A binder for the DUF4189 domain-containing protein of Lysobacter faces a mixed surface, where aromatic and aliphatic side chains lie among charged residues and exposed backbone. Covering the nonpolar parts is favorable, but each polar group that loses its water needs a new partner.

The target sequence is: MKSLRTIPLIFMALYSGIVSACPPGSVLQKGNGWESCIQSSSASERGPSWKRQWGAVATDGAKGALGASIEADSKRSAEEIALRECSQDGGENCRIKIAYYNQCASVVSSYKTIYVQSAETREKAISEGMNRCVGAGEDGCQEFYSGCSLAKRIE

The starting design, a 92-residue minibinder, is: GKNEKVLNLPPGEVKKSDISKMSVEELAKLVDRFADEIEKRIKSLSKKERKEYLKMIKEVRKIIKKFKGNVIGMPVLYLKRYAKKLLDLLNQ

Predicted starting complex, target first:
């Protein structure tokens, strides 16, 4: 039978929502060449915890295949899902084009070139792709995908 | 080809997953057939009502023509998009 000394970790977990290296009701603040425990209403006023959510886009341009994932718990999971979706869409040589978190992504393509980008909002991601495509002077620019993987409120 | 059965199915029996796996040659044939069917169905509509359909069909045929000219690296992406869009219109 394995004997595990988890009691210290349990006590650490009891403090995790309040303080790591600072007394309760204060937070560690760092600047250029200094750090200090500062009494801050931010620790009590931050509101709920947020979970990072990942997304990814994979393509196979020769097959016109596109796979995308959103709301994944990790970068690797997001990439695996995107590659699987791309393969199911007929891709035979799918490659990850982007992995991102707490953002939105878009796929814009011309008749020649695919543009994949992320940005804070769906609209910004689409406009960035369109600007890149049209700015290159290419024909047929249009959106083929957009999606968001935004932070998720845990509490 | 790999999906020759799909080329002959009525629109109500075509699946979008089938479209996703078609070759560029198969997609060009499917899209051309769907465009022809849409053109037949809209003949009775007024010129104003037909305008958006005819604009889309014109663009689709332009893409097919560019493909025949060995033009671009992304023809499959566009043909799959338009095949699915035309399928939805035919199944309304």
């Amino acid at each position: 039978m394995k004997s595990l000394r988890t009691i210290p970790l349990i006590f650490m977990a009891l403090y995790s929502g309040i303080v790591s290296a600072c007394p309760p009701g204060s937070v560690l603040q760092k600047g250029n060449g200094w750090e200090s425990c500062i009494q801050s209403s931010s620790a009590s006023e931050r509101g709920p915890s947020w979970k990072r959510q990942w997304g990814a886009v994979a393509t196979d341009g020769a097959k016109g295949a596109l796979g995308a994932s959103i709301e994944a718990d990790s970068k690797r999971s997001a990439e695996e899902i995107a590659l699987r979706e791309c393969s199911q869409d007929g891709g035979e040589n799918c490659r990850i084009k982007i992995a991102y978190y707490n953002q939105c992504a878009s796929v814009v393509s011309s008749y020649k070139t695919i543009y994949v980008q992320s940005a804070e909002t769906r609209e910004k991601a689409i406009s960035e792709g369109m600007n890149r495509c049209v700015g290159a002077g290419e024909d047929g620019c249009q959106e083929f995908y957009s999606g968001c993987s935004l932070a998720k409120r845990i509490e | 080809g790999k999906n020759e059965k799909v080329l002959n199915l009525p629109p109500g029996e075509v699946k979008k997953s089938d479209i996703s796996k078609m070759s560029v040659e198969e997609l060009a044939k499917l899209v051309d057939r769907f465009a022809d069917e849409i053109e037949k169905r809209i003949k009775s509509l007024s010129k104003k009502e037909r305008k958006e359909y005819l604009k889309m069909i014109k663009e689709v045929r332009k893409i097919i023509k560019k493909f025949k000219g060995n033009v671009i690296g992304m023809p499959v992406l566009y043909l799959k998009r338009y095949a699915k869009k035309l399928l939805d219109l035919l199944n309304q």

Every structure and binding outcome here is a computational prediction, not a measurement. Each trial alters the template, meaning the best design so far, and all substitutions are in the binder.

Trial 1 makes I63W in helix 4, where isoleucine rests against the target's Y111. Carrying I63W, the binder is predicted to bind worse than the template. No reliable pose emerges, so crowding by the larger indole ring is only a possible explanation.

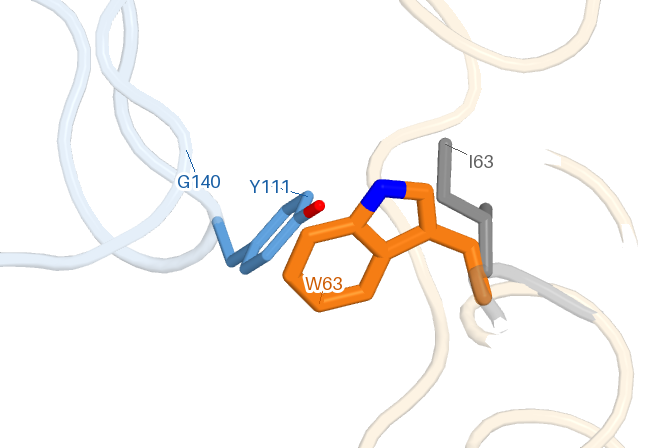
I63W, laid onto the earlier design's pose near target Y111 and G140, with the old side chain gray, the new one orange and target residues blue. Only one of the repeated predictions is pictured each time, with dashes for its possible hydrogen bonds; the discussion ignores those that don't recur across predictions.

Trial 2 makes I72Y at a loop residue that grazes target Y111 and K112. The binder bearing I72Y is modelled to engage the target less tightly than the template does. Its placement is uncertain, leaving the loss unexplained, and the starting design remains the template.

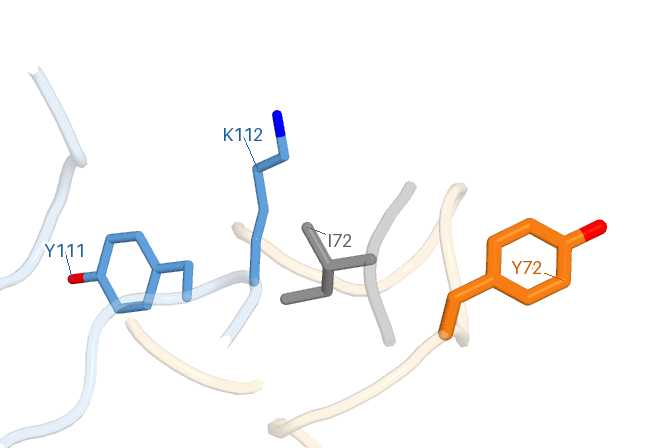
I72Y beside target Y111 and K112.

Trial 3 combines G12S, in a loop without lasting target contact, and R81H in helix 5. The arginine hydrogen-bonds to target Q142 and the E143 backbone and lies against F144. The variant's predicted grip is tighter than before, and it becomes the template. H81 keeps only the F144 contact, binder Y82 now packs against and hydrogen-bonds to Q142, and binder M74 leaves target G61. S12 still has no steady partner. A flat imidazole may suit the phenyl ring, although neither substitution is tested alone.

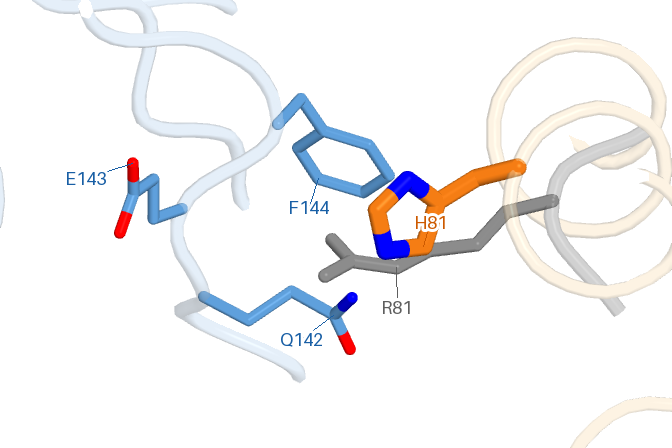
R81H with target Q142, E143 and F144.

Trial 4 makes V76L in helix 5, where valine contacts target K63 and G64. One would expect this variant to bind more tightly than the template, and it is carried forward. Leucine contacts only K63, binder F67 gains target Y111, and binder K80 loses its salt bridge to target D89. The longer side chain may seat the helices more favorably.

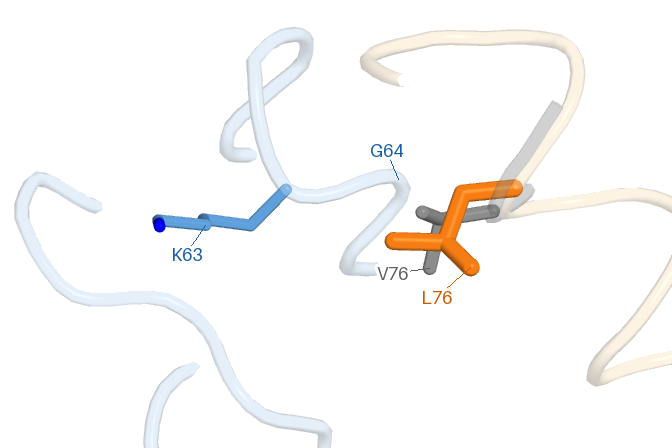
V76L with target K63 and G64.

Trial 5 makes S20G in helix 2, removing a side chain that touches and hydrogen-bonds to target D89. With S20G in place, the binder plausibly binds better, by prediction, and becomes the template. Glycine only skims target Q88, D89 and G90, while binder S17 settles against Q88. Room for a close approach may be worth more than the serine's hydrogen bond.

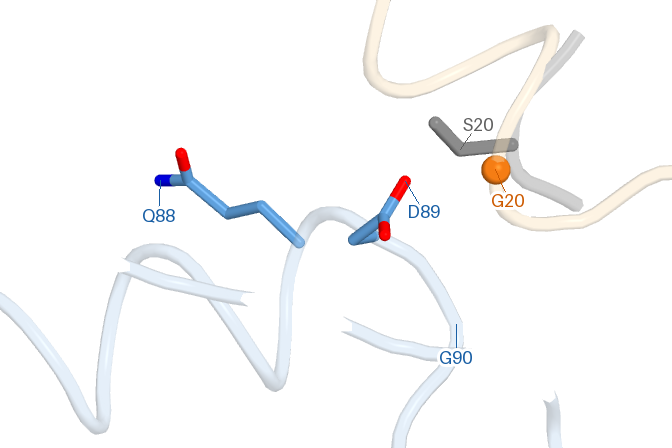
S20G near target Q88, D89 and G90.

Trial 6 pairs I63T, at the contact with target Y111, and N70K, at a loop position with no steady partner. Carrying both, the binder is predicted to bind much like the template, which is retained. Neither new residue holds a contact. Binder L77 gains target I114, while the S17 contact and a salt bridge from binder K66 to target D139 disappear. The isoleucine's packing seems dispensable, at least in this pairing.

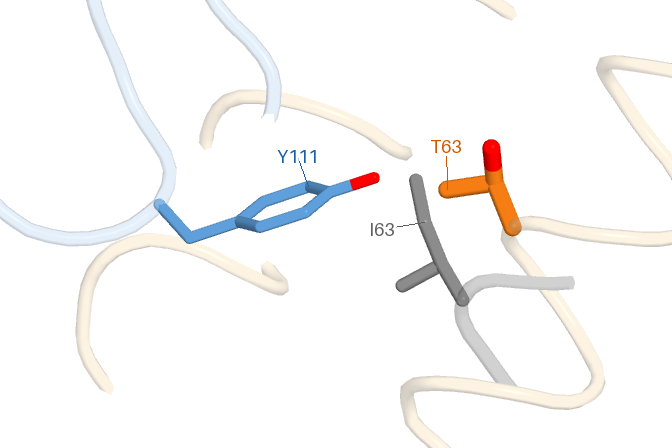
I63T beside target Y111.

Trial 7 makes H81I, replacing the ring that lies against target F144. The binder bearing H81I is computed to engage the target far less tightly than the template does. Isoleucine still touches F144, so the contacts do not explain the loss. Histidine and arginine both offer a flat, polar group, which a branched hydrocarbon may be unable to replace.

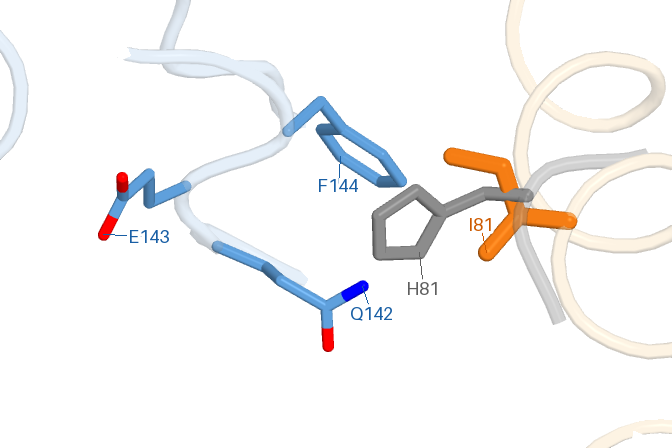
H81I with target Q142, E143 and F144.

Trial 8 makes L77R in helix 5, where leucine sits against target G64 and F144. The variant's modelled grip is looser than before. Arginine hydrogen-bonds to target S109 and the S110 backbone and contacts I114 and F144, and binder Y78 gains contacts with S109. However, binder I63, K66 and M74 lose their respective contacts with target Y111, D139 and G61. The new bonds probably cannot repay these losses and the cost of partly burying a charge.

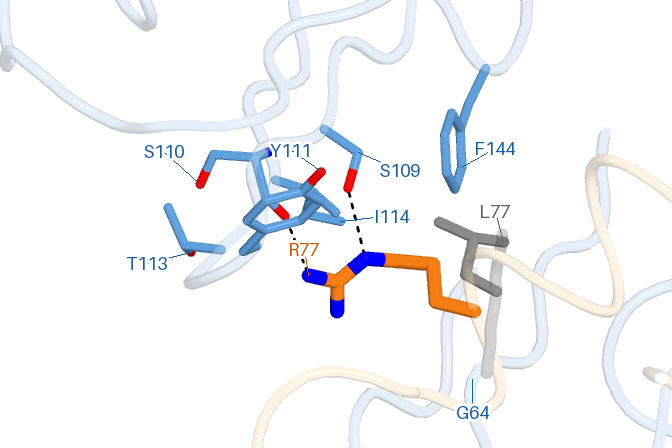
L77R among target G64, S109, S110, Y111, T113, I114 and F144.

Trial 9 makes K80H in helix 5, where lysine hydrogen-bonds to the backbone of target K63, G64 and D89. One would expect this variant to bind far more weakly than the template. It has no dependable pose. Histidine, shorter and mostly neutral, probably cannot replace an ammonium group that serves several carbonyls at once.

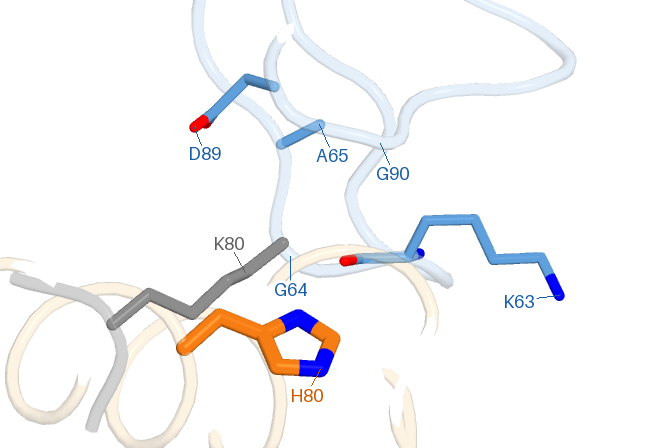
K80H with target K63, G64, A65, D89 and G90.

Trial 10 makes G20E, where glycine brushes target Q88, D89 and G90. With G20E in place, predicted binding is far worse than the template's. The complex cannot be placed with confidence, but glutamate would plausibly crowd this close approach and repel D89.

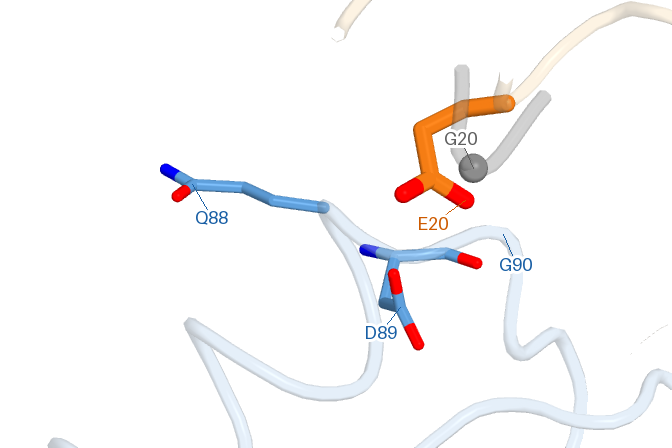
G20E near target Q88, D89 and G90.

Trial 11 combines G20E, at that same light contact, with K84N in helix 5, where lysine forms a salt bridge to target D89. Carrying both, the binder is predicted to bind far worse than the template. Again no trustworthy pose results. Losing the salt bridge may hurt, but G20E alone already causes a large drop.

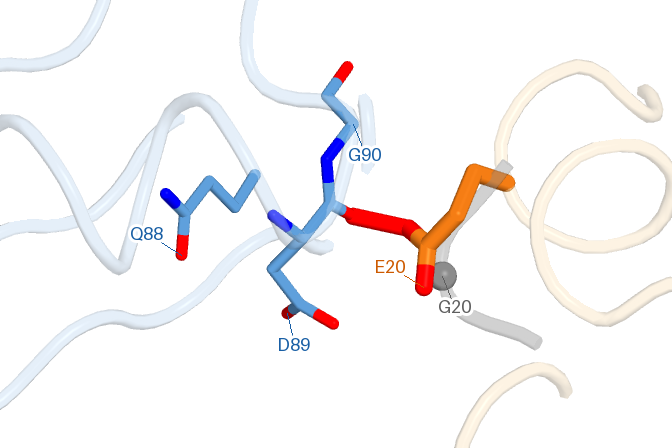
G20E in the double variant, with target Q88, D89 and G90.

Trial 12 replaces two glycines through G20Y and G73H. The first skims target Q88 to G90, and the second, in a loop, shares a backbone hydrogen bond with target A62. The binder bearing both is modelled to engage the target far less tightly than the template does. Y20 lies against Q88 and D89, while H73 bonds instead to the target's Y111 backbone and touches K112. Binder S17, K66 and F67 lose contacts, though others form. Added bulk appears to shift the binder, with neither substitution's share isolated.

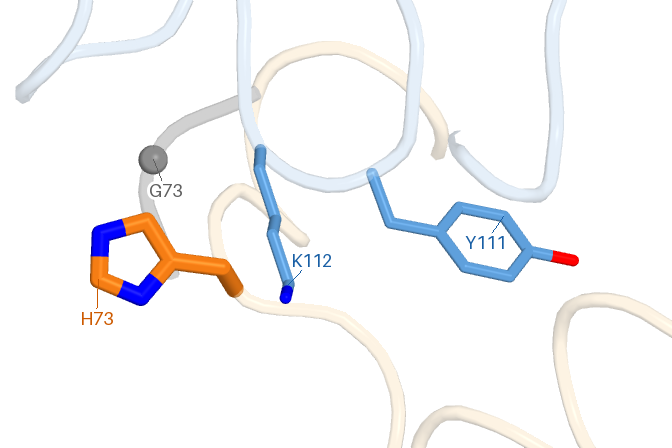
G73H with target Y111 and K112, the old binder laid onto the new pose.

Trial 13 makes E59A and I63K in helix 4, where glutamate grazes target Y111 and isoleucine rests on it. The variant's computed grip is far looser than before. A59 has no lasting contact, the new lysine hydrogen-bonds to target Q142, and the binder's S17 contact and K66 salt bridge vanish. Trial 6 tolerates those same losses, so the shift toward positive charge, from either substitution or both, may matter more.

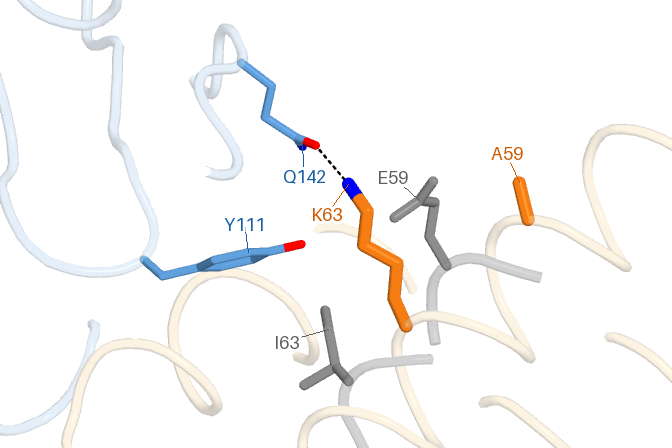
I63K and E59A with target Y111 and Q142.

Trial 14 makes P75I and Y82K in helix 5, where proline lightly touches target Y111 and tyrosine hydrogen-bonds to target Q142. One would expect this variant to bind far more weakly than the template. I75 has no steady partner, K82 scarcely reaches Q142, and binder S17, I63 and K66 lose contacts. The cause could be the missing hydrogen bond, the loss of proline's backbone constraint, or both.

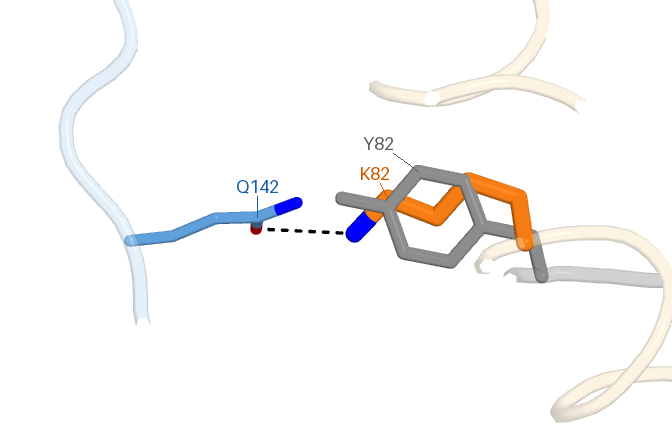
Y82K beside target Q142.

Trial 15 makes K80I, at the lysine bonded to the backbone of target K63, G64 and D89. With K80I in place, the binder is expected to bind far worse than the template. No reliable pose is found. Isoleucine's side chain cannot donate hydrogen bonds, and together with K80H this suggests a need for lysine's reach and charged tip.

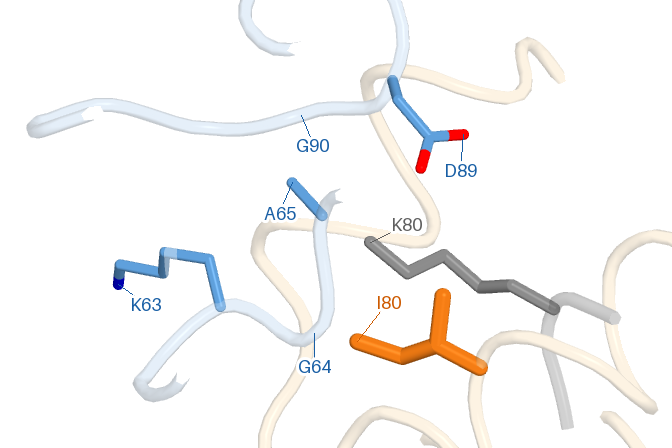
K80I with target K63, G64, A65, D89 and G90.

Trial 16 makes L77A, shortening the side chain that meets target G64 and F144. Carrying L77A, the binder is predicted to bind far worse than the template. Alanine reaches only G64, and the binder's S17 contact, K66 salt bridge and G73 backbone bond are lost. Covering F144 probably matters, which fits the smaller penalty for arginine, a residue that still reaches it.

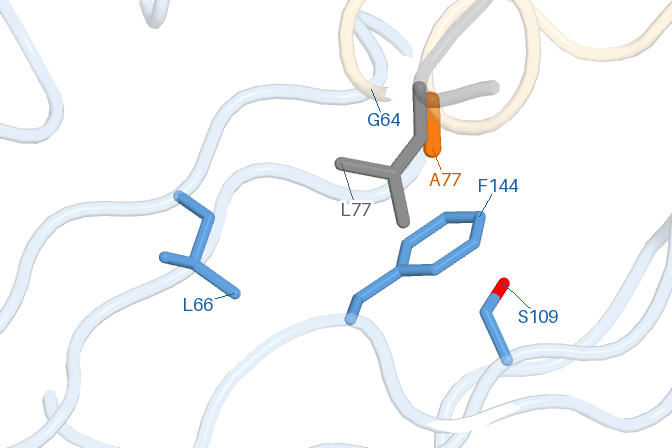
L77A among target G64, L66, S109 and F144.

The best design overall is that of trial 5, which carries G12S, S20G, V76L and R81H. It is predicted to bind far better than the starting design, through a confidently modelled interface.

Its sequence is: GKNEKVLNLPPSEVKKSDIGKMSVEELAKLVDRFADEIEKRIKSLSKKERKEYLKMIKEVRKIIKKFKGNVIGMPLLYLKHYAKKLLDLLNQ

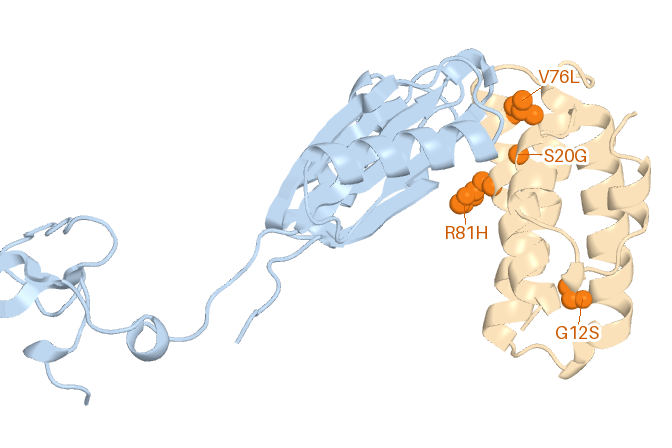
The final complex, with the target pale blue, the binder pale orange and side chains that differ from the start as orange spheres.

The predictions favor an interface carried by binder helix 5. They call for a sizeable hydrophobic residue such as leucine at 77 and a flat, polar one such as histidine at 81, both against target F144, with lysine at 80 to bond the target's backbone and leucine rather than valine at 76. Binder M74 and Y78 make broad contacts around target Y111, though neither is varied. Binder Y82, K84 and K66 supply polar partners for target Q142, D89 and D139, respectively.

The models also favor glycine at binder position 20, while the evidence for glycine at 73 comes only from a paired change. They disfavor glutamate at 20, tryptophan at 63, tyrosine at 72, alanine or arginine at 77, histidine or isoleucine at 80, isoleucine at 81, and the combination of E59A with I63K. On this surface, a new hydrogen bond appears to be a poor trade for close fit.